# Shaping a minibinder for a Streptomyces PH domain-containing protein

The target, a Streptomyces PH domain-containing protein or one domain of it: MTAGPSEPYVWRAGWPARVAATGSCLLFVVLAERPHGGTLADPRPGAVFFAVWTSLVAGWLCCRVGLWRITADRDGVHIRRMWAVTFLPWSRIGRAELRRDGLLEFVGATEIPLAGLFAPSWADRLARRRGAGVRAAQVLTEMARSPDLRPQVRAGRAATGSAFAPRALPLAVAVFAVAECIHR

The starting minibinder, 71 residues long: SPERAAMVRRTKELALAMFRLLKQGRHDEEVERLHYMARMIWAEFIRRGDHDGIEAHFDAVDDAEYEVAAE

Here is the predicted structure of the unmutated complex.
């Protein structure tokens, strides 16, 4: 039988999703109420909590939308998550399905990790095409069922990435700082 | 590439034939055969690691479905 691909297969957020995440974050920061002169000029406990919390949420959401990654290799699937890169061997994957909310689900293990963030199913109907998430689920399901379609090589760290929490915190700090500067 | 284009044209021909039979209400062995043939083309794109070919295959199937529905 012909062997499978010679490189790991990688799905990641596209640049339109990254632009949308950045735009949403900037809009959120601009629309967030802050005291005149900024929160740090007259720090009240409620205002400080709200400013910190909204900045953390914005940082986290930008990373979750923009930095997710799914990598298929010889041995299984690597899922880039906030705190870790989760590994699922092919033997524990029966199929991959796209949930209605745009999250990819791996069925067959007792613990079902959620991966990626794809367009929701209603967007596919508007486009009259299967979205990237459904296509990814179909490719991953075929690789799980047919070992000869699986990549021949193990993915390195460059392909799998690393947990994105270390990027979410500096981004939250940056969002906080920008919002303070804008409202001065 | 010319070969990718030929494979994608073949995919679209198979998908059009399959969706026309499905529109007639047929779910017989011929529909299954057409599906299998299209799936073999898709598997070959996966084995080659041809990402553009995989996307073109999906596009051709989706276009065929839409065209048959629109008549």
């Amino acid at each position: 039988m012909t062997a499978g691909p010679s490189e790991p297969y990688v799905w990641r957020a596209g640049w339109p999703a990254r632009v949308a995440a950045t735009g949403s974050c900037l809009l959120f920061v601009v629309l967030a109420e802050r005291p005149h002169g900024g929160t740090l000029a007259d720090p009240r406990p409620g205002a400080v909590f709200f400013a910190v919390w909204t900045s953390l949420v914005a940082g986290w959401l930008c990373c979750r939308v923009g930095l997710w990654r799914i990598t298929a290799d010889r041995d299984g699937v690597h899922i880039r998550r906030m705190w870790a890169v989760t590994f699922l061997p092919w033997s524990r994957i029966g199929r991959a399905e796209l949930r209605r909310d745009g999250l990819l689900e791996f069925v067959g293990a007792t613990e079902i990790p959620l991966a990626g963030l794809f367009a929701p199913s209603w967007a596919d109907r508007l486009a009259r095409r299967r979205g990237a998430g459904v296509r990814a689920a179909q490719v991953l399901t075929e690789m799980a069922r047919s070992p000869d379609l699986r990549p021949q090589v193990r993915a390195g760290r460059a392909a799998t990435g690393s947990a994105f929490a270390p990027r979410a915190l500096p981004l939250a700090v940056a969002v906080f700082a920008v919002a303070e500067c804008i409202h001065r | 590439s010319p070969e990718r284009a030929a494979m994608v044209r073949r995919t679209k021909e198979l998908a059009l034939a399959m969706f026309r039979l499905l529109k007639q209400g047929r779910h017989d062995e011929e529909v299954e055969r057409l599906h299998y043939m299209a799936r073999m083309i898709w598997a070959e794109f996966i084995r080659r690691g041809d990402h553009d070919g995989i996307e073109a295959h999906f596009d051709a199937v989706d276009d065929a479905e839409y065209e048959v529905a629109a008549e």

The target site combines an arginine-rich stretch (loop residues R128, R129 and R130, plus helical R135), packing surfaces (strand residue Y9 and helical V139, M143 and L149), and the acids E142 and D148. The binder faces it with helices 2 and 3. Below, residues belong to the binder unless marked as the target's.

Every structure and outcome here is computed, and none is measured.

## 1. E55D

Problem: What happens when E55D shortens an acid on helix 3?

Solution: Predicted affinity is about unchanged, and the starting design remains the current lead. Aspartate preserves the salt bridge to target R135 and adds a backbone hydrogen bond with it, so either acid seems to serve.

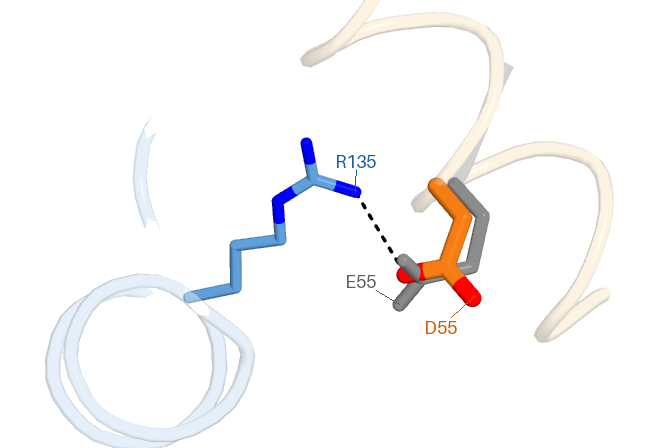
E55D beside target R135, with the old side chain gray, the new one orange and target residues blue. Each close-up shows one of several predicted models, with close polar atoms joined by dashes; the description keeps to bonds found in a majority of the models.

## 2. I54W

Problem: How does I54W, a large aromatic on helix 3, fare?

Solution: It ranks far worse. Isoleucine rests against target Y9, while tryptophan also reaches target W11 and V139. The added contacts do not explain the loss, though the bulky ring may fit awkwardly.

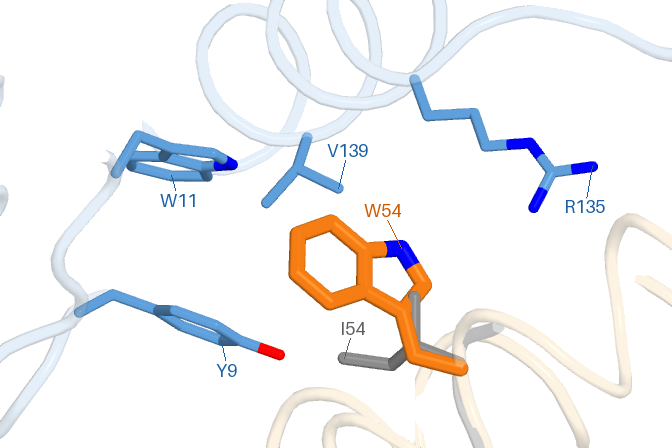
I54W with target Y9, W11, R135 and V139.

## 3. R47F

Problem: What if R47F trades a charge on helix 2 for a ring?

Solution: Predicted affinity falls sharply. Arginine pairs with target D148 and lies against target L149. The mutant has no reliable placement, plausibly because phenylalanine cannot form that salt bridge.

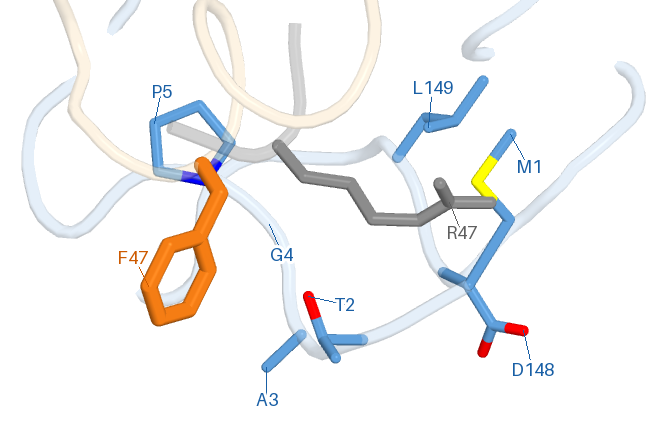
R47F with target D148, L149 and M1 through P5.

## 4. A43V+D62V

Problem: What do the valines of A43V+D62V, on helices 2 and 3, do?

Solution: The predicted effect is strongly negative, and the binding geometry becomes uncertain. A43 only grazes target L149, whereas D62 forms salt bridges with target R130 and R135 and hydrogen-bonds to the loop backbone. Losing that network is the likelier cause, but neither mutation is tested alone.

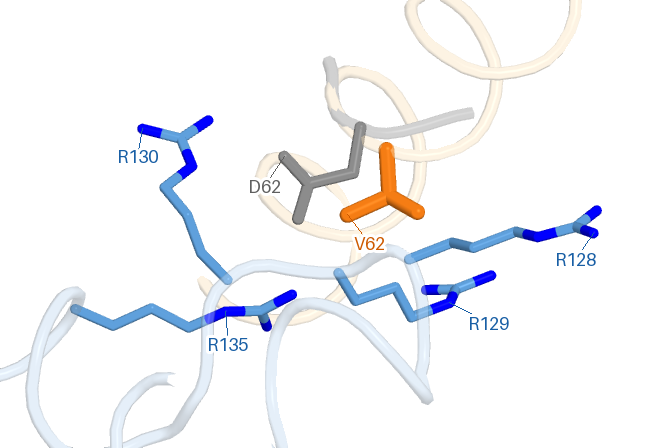
D62V laid onto the earlier design's pose, with target R128, R129, R130 and R135.

## 5. F58L+D63W

Problem: On helix 3, F58L+D63W shrinks one side chain and enlarges another. What follows?

Solution: The design ranks far worse and cannot be docked with confidence. F58 sits against target R130, R135 and Q138, and D63 pairs with target R129. Lost aromatic packing, lost charge or both could be responsible.

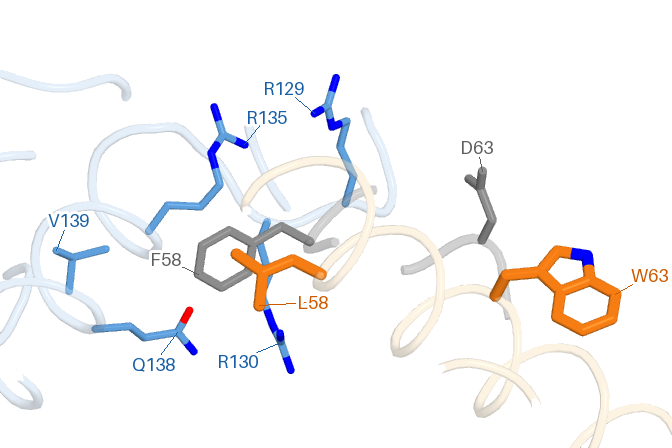
F58L+D63W with target R129, R130, R135, Q138 and V139.

## 6. K12R+Y66W

Problem: K12R+Y66W swaps bases on helix 1 and aromatics on helix 3. Does it matter?

Solution: Predicted affinity rises, and this becomes the current lead. Neither residue at position 12 steadily touches the target. Y66 packs against target R128 and hydrogen-bonds to it; W66 also packs there and bonds to its backbone. Elsewhere, H51 gains a hydrogen bond to target Y9, and D62 gains packing against target R130. The credit cannot be divided between the mutations.

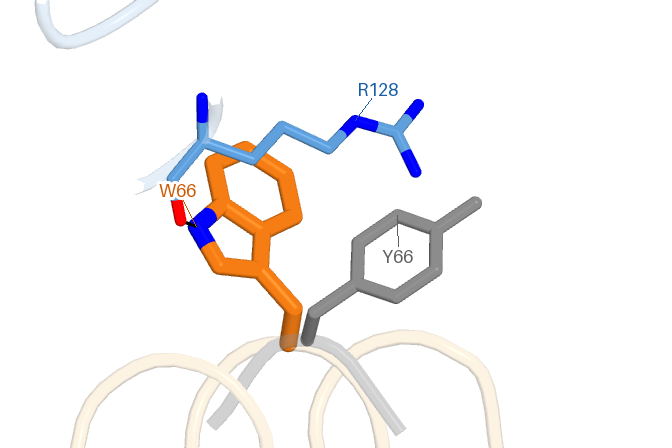
Y66W beside target R128.

## 7. E55D+W66Y

Problem: How does E55D+W66Y, the shorter acid with tyrosine restored, compare?

Solution: It ranks worse than the current lead. D55 still pairs with target R135. Y66 lies against target R128 without the backbone hydrogen bond, and H51 loses its bond to target Y9. These losses may contribute, though neither mutation is isolated here.

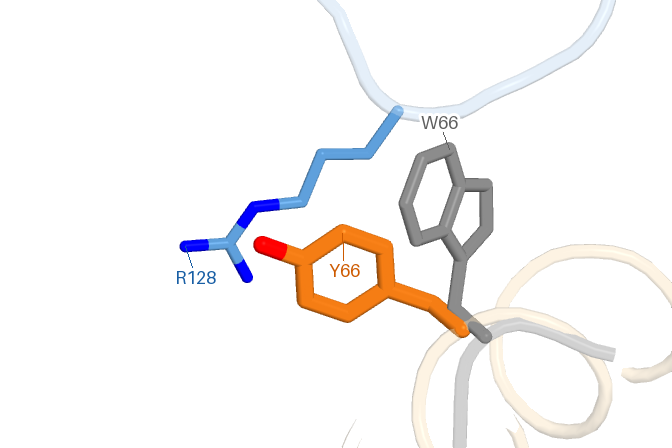
W66Y beside target R128.

## 8. V61I

Problem: What does one extra carbon on helix 3, V61I, change?

Solution: Predicted affinity is lower. Both side chains merely brush target R130, but W66 loses its hydrogen bond to the backbone of target R128. The cost may be indirect, and the contacts do not settle its cause.

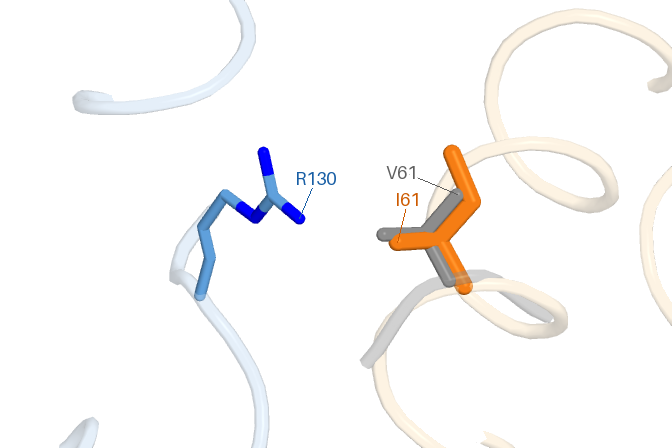
V61I beside target R130.

## 9. R47Q

Problem: What comes of R47Q, a polar but neutral replacement on helix 2?

Solution: Predicted affinity falls steeply. Glutamine still meets target L149 but loses the salt bridge to target D148 and contact with target T2. The binder shifts, and H51 no longer hydrogen-bonds to target Y9. Together with R47F, this suggests that the positive charge matters.

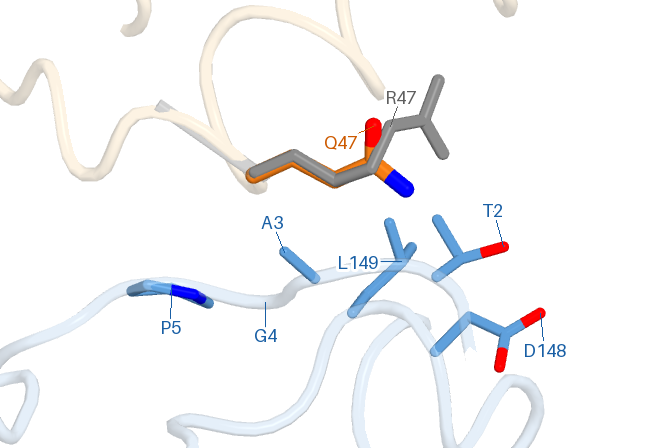
R47Q with target D148, L149 and T2 through P5.

## 10. D59Y

Problem: D59Y replaces an acid on helix 3 with an aromatic. Which way does the prediction go?

Solution: The predicted effect is negative. Tyrosine keeps the packing against target R129 but gives up salt bridges to target R129 and R135, and D62 also loses its bridge to the latter. New packing by I54 and E55 apparently cannot replace this charge pairing.

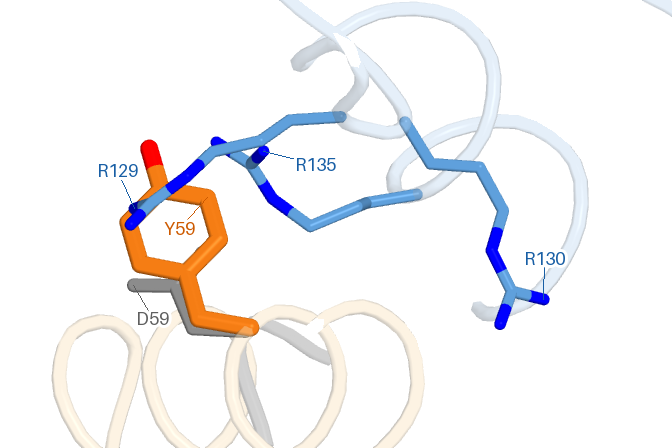
D59Y with target R129, R130 and R135.

## 11. W42L

Problem: What happens when W42L puts a smaller hydrophobic residue on helix 2?

Solution: The design ranks better and becomes the current lead. Tryptophan lies across target Q138, V139 and E142, while leucine only skims the last. However, I46 now packs against target V139 and E142, so removing bulk may let the helix settle more favorably. The gain comes despite R39 nearing the like-charged target R145 and D59 losing packing against target R129.

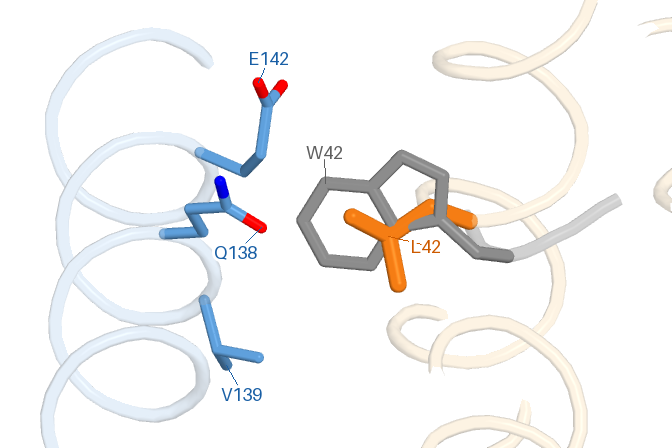
W42L with target Q138, V139 and E142.

## 12. W66Y

Problem: With L42 in place, what does W66Y do alone?

Solution: Predicted affinity holds about level, and the current lead keeps W66. Tyrosine retains packing against target R128 but loses the backbone hydrogen bond. That bond seems dispensable here, which cautions against attributing designs 6 and 7 to position 66 alone.

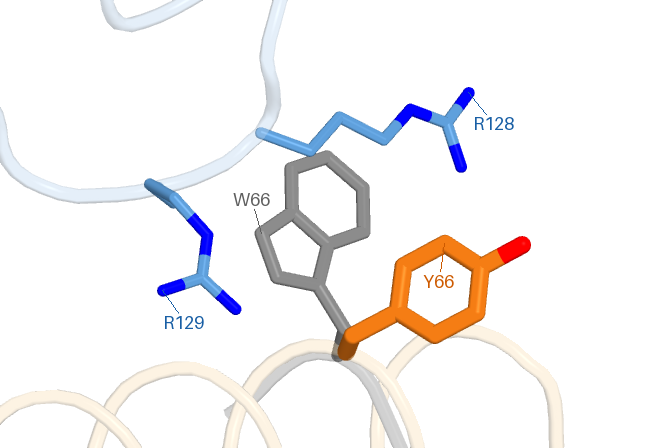
W66Y with target R128 and R129.

## 13. F19Y+I54L

Problem: F19Y+I54L adds a hydroxyl on helix 1 and moves a branch on helix 3. What results?

Solution: The ranking is about the same, so neither is kept. Unlike F19, Y19 reaches the target, hydrogen-bonding to its R130. Leucine meets target Y9 as isoleucine does. A similarly sized hydrophobic residue seems acceptable at 54, although opposing effects could cancel.

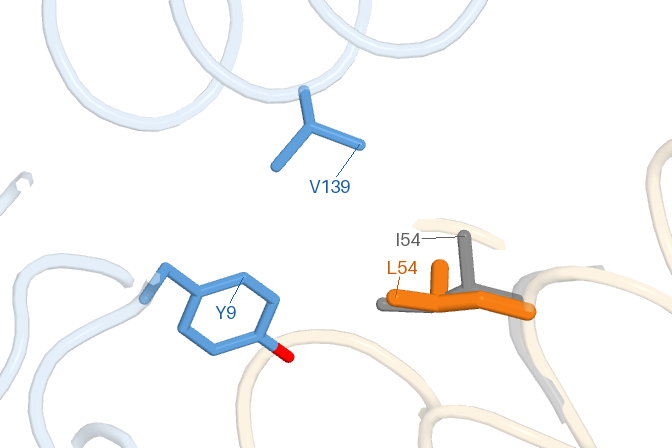
I54L with target Y9 and V139.

## 14. E55D+H57W

Problem: Where does E55D+H57W, with both mutations on helix 3, rank?

Solution: It roughly ties with the current lead, which stays. D55 again holds target R135, and neither histidine nor tryptophan at 57 makes lasting target contact. F58 loses packing against target V139 without evident net cost.

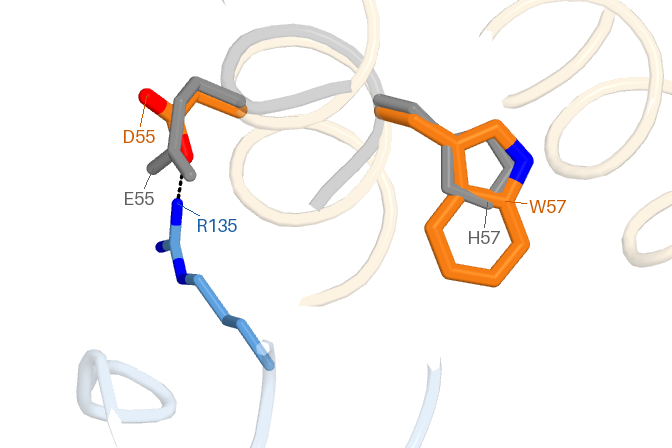
E55D+H57W with target R135.

## 15. I54N+E65N

Problem: What is the effect of two asparagines on helix 3, I54N+E65N?

Solution: Predicted affinity is much lower, and no dependable binding arrangement emerges. I54 packs against target Y9, while E65 hardly reaches target R130. Losing hydrophobic contact at 54 is a reasonable suspect, though unproven by this pair.

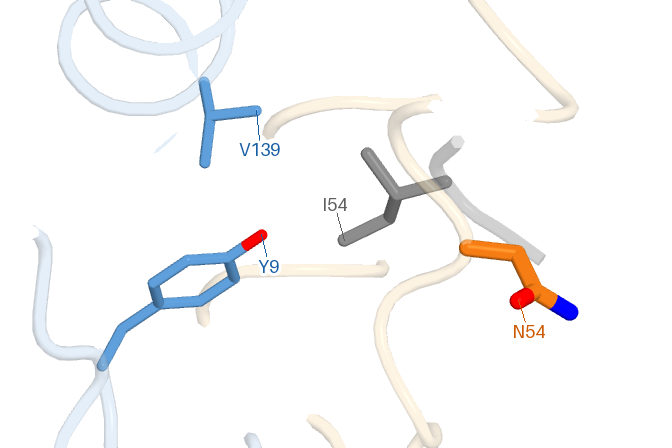
I54N laid onto the earlier design's pose, with target Y9 and V139.

## 16. V61E+E65D

Problem: V61E+E65D adds one acid to helix 3 and shortens another. How does it fare?

Solution: The predicted effect is neutral, and the current lead stands. E61 turns a glancing contact with target R130 into a salt bridge, while D65 loses its light touch there. An extra salt bridge need not bring a net gain.

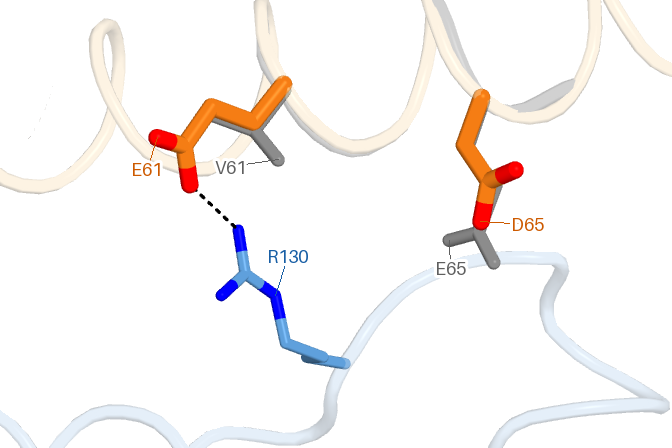
V61E+E65D beside target R130.

## What this target wants from a binder

The best design is design 11, which carries K12R+W42L+Y66W and ranks far better than the start: SPERAAMVRRTRELALAMFRLLKQGRHDEEVERLHYMARMILAEFIRRGDHDGIEAHFDAVDDAEWEVAAE

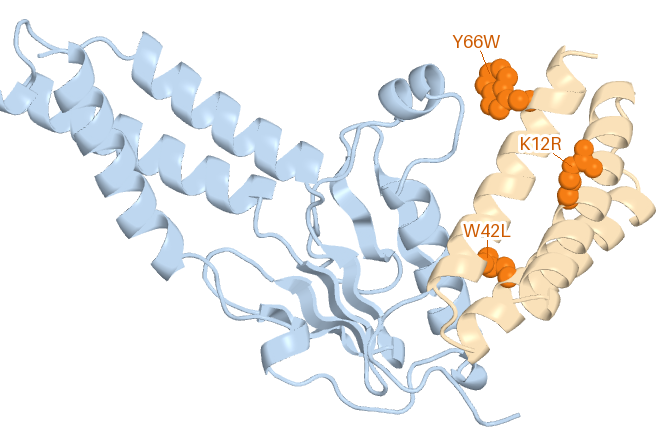
The final complex, with the target pale blue, the binder pale orange and side chains that differ from the start as orange spheres.

The predictions favor matched charges. On helix 3, acids at 55, 59 and 62 engage target R129, R130 and R135, with either acid serving at 55. On helix 2, arginine at 47 pairs with target D148. R39 pairs with target E142, though it is never varied.

They also favor packing of the right size: a medium hydrophobic residue at 54 against target Y9, and leucine over tryptophan at 42, beside I46 on the target's V139, M143 and L149. Tryptophan or tyrosine at 66 covers target R128 in the final background. F58 against target R135, Q138 and V139, and H51 against target Y9, round out the interface, although neither is tested alone.

The predictions argue against neutralizing 47, replacing the acid at 59 with an aromatic, or putting tryptophan at 54. Paired mutations suggest, less firmly, avoiding a hydrophobic residue at 62, a smaller one at 58 and a polar one at 54.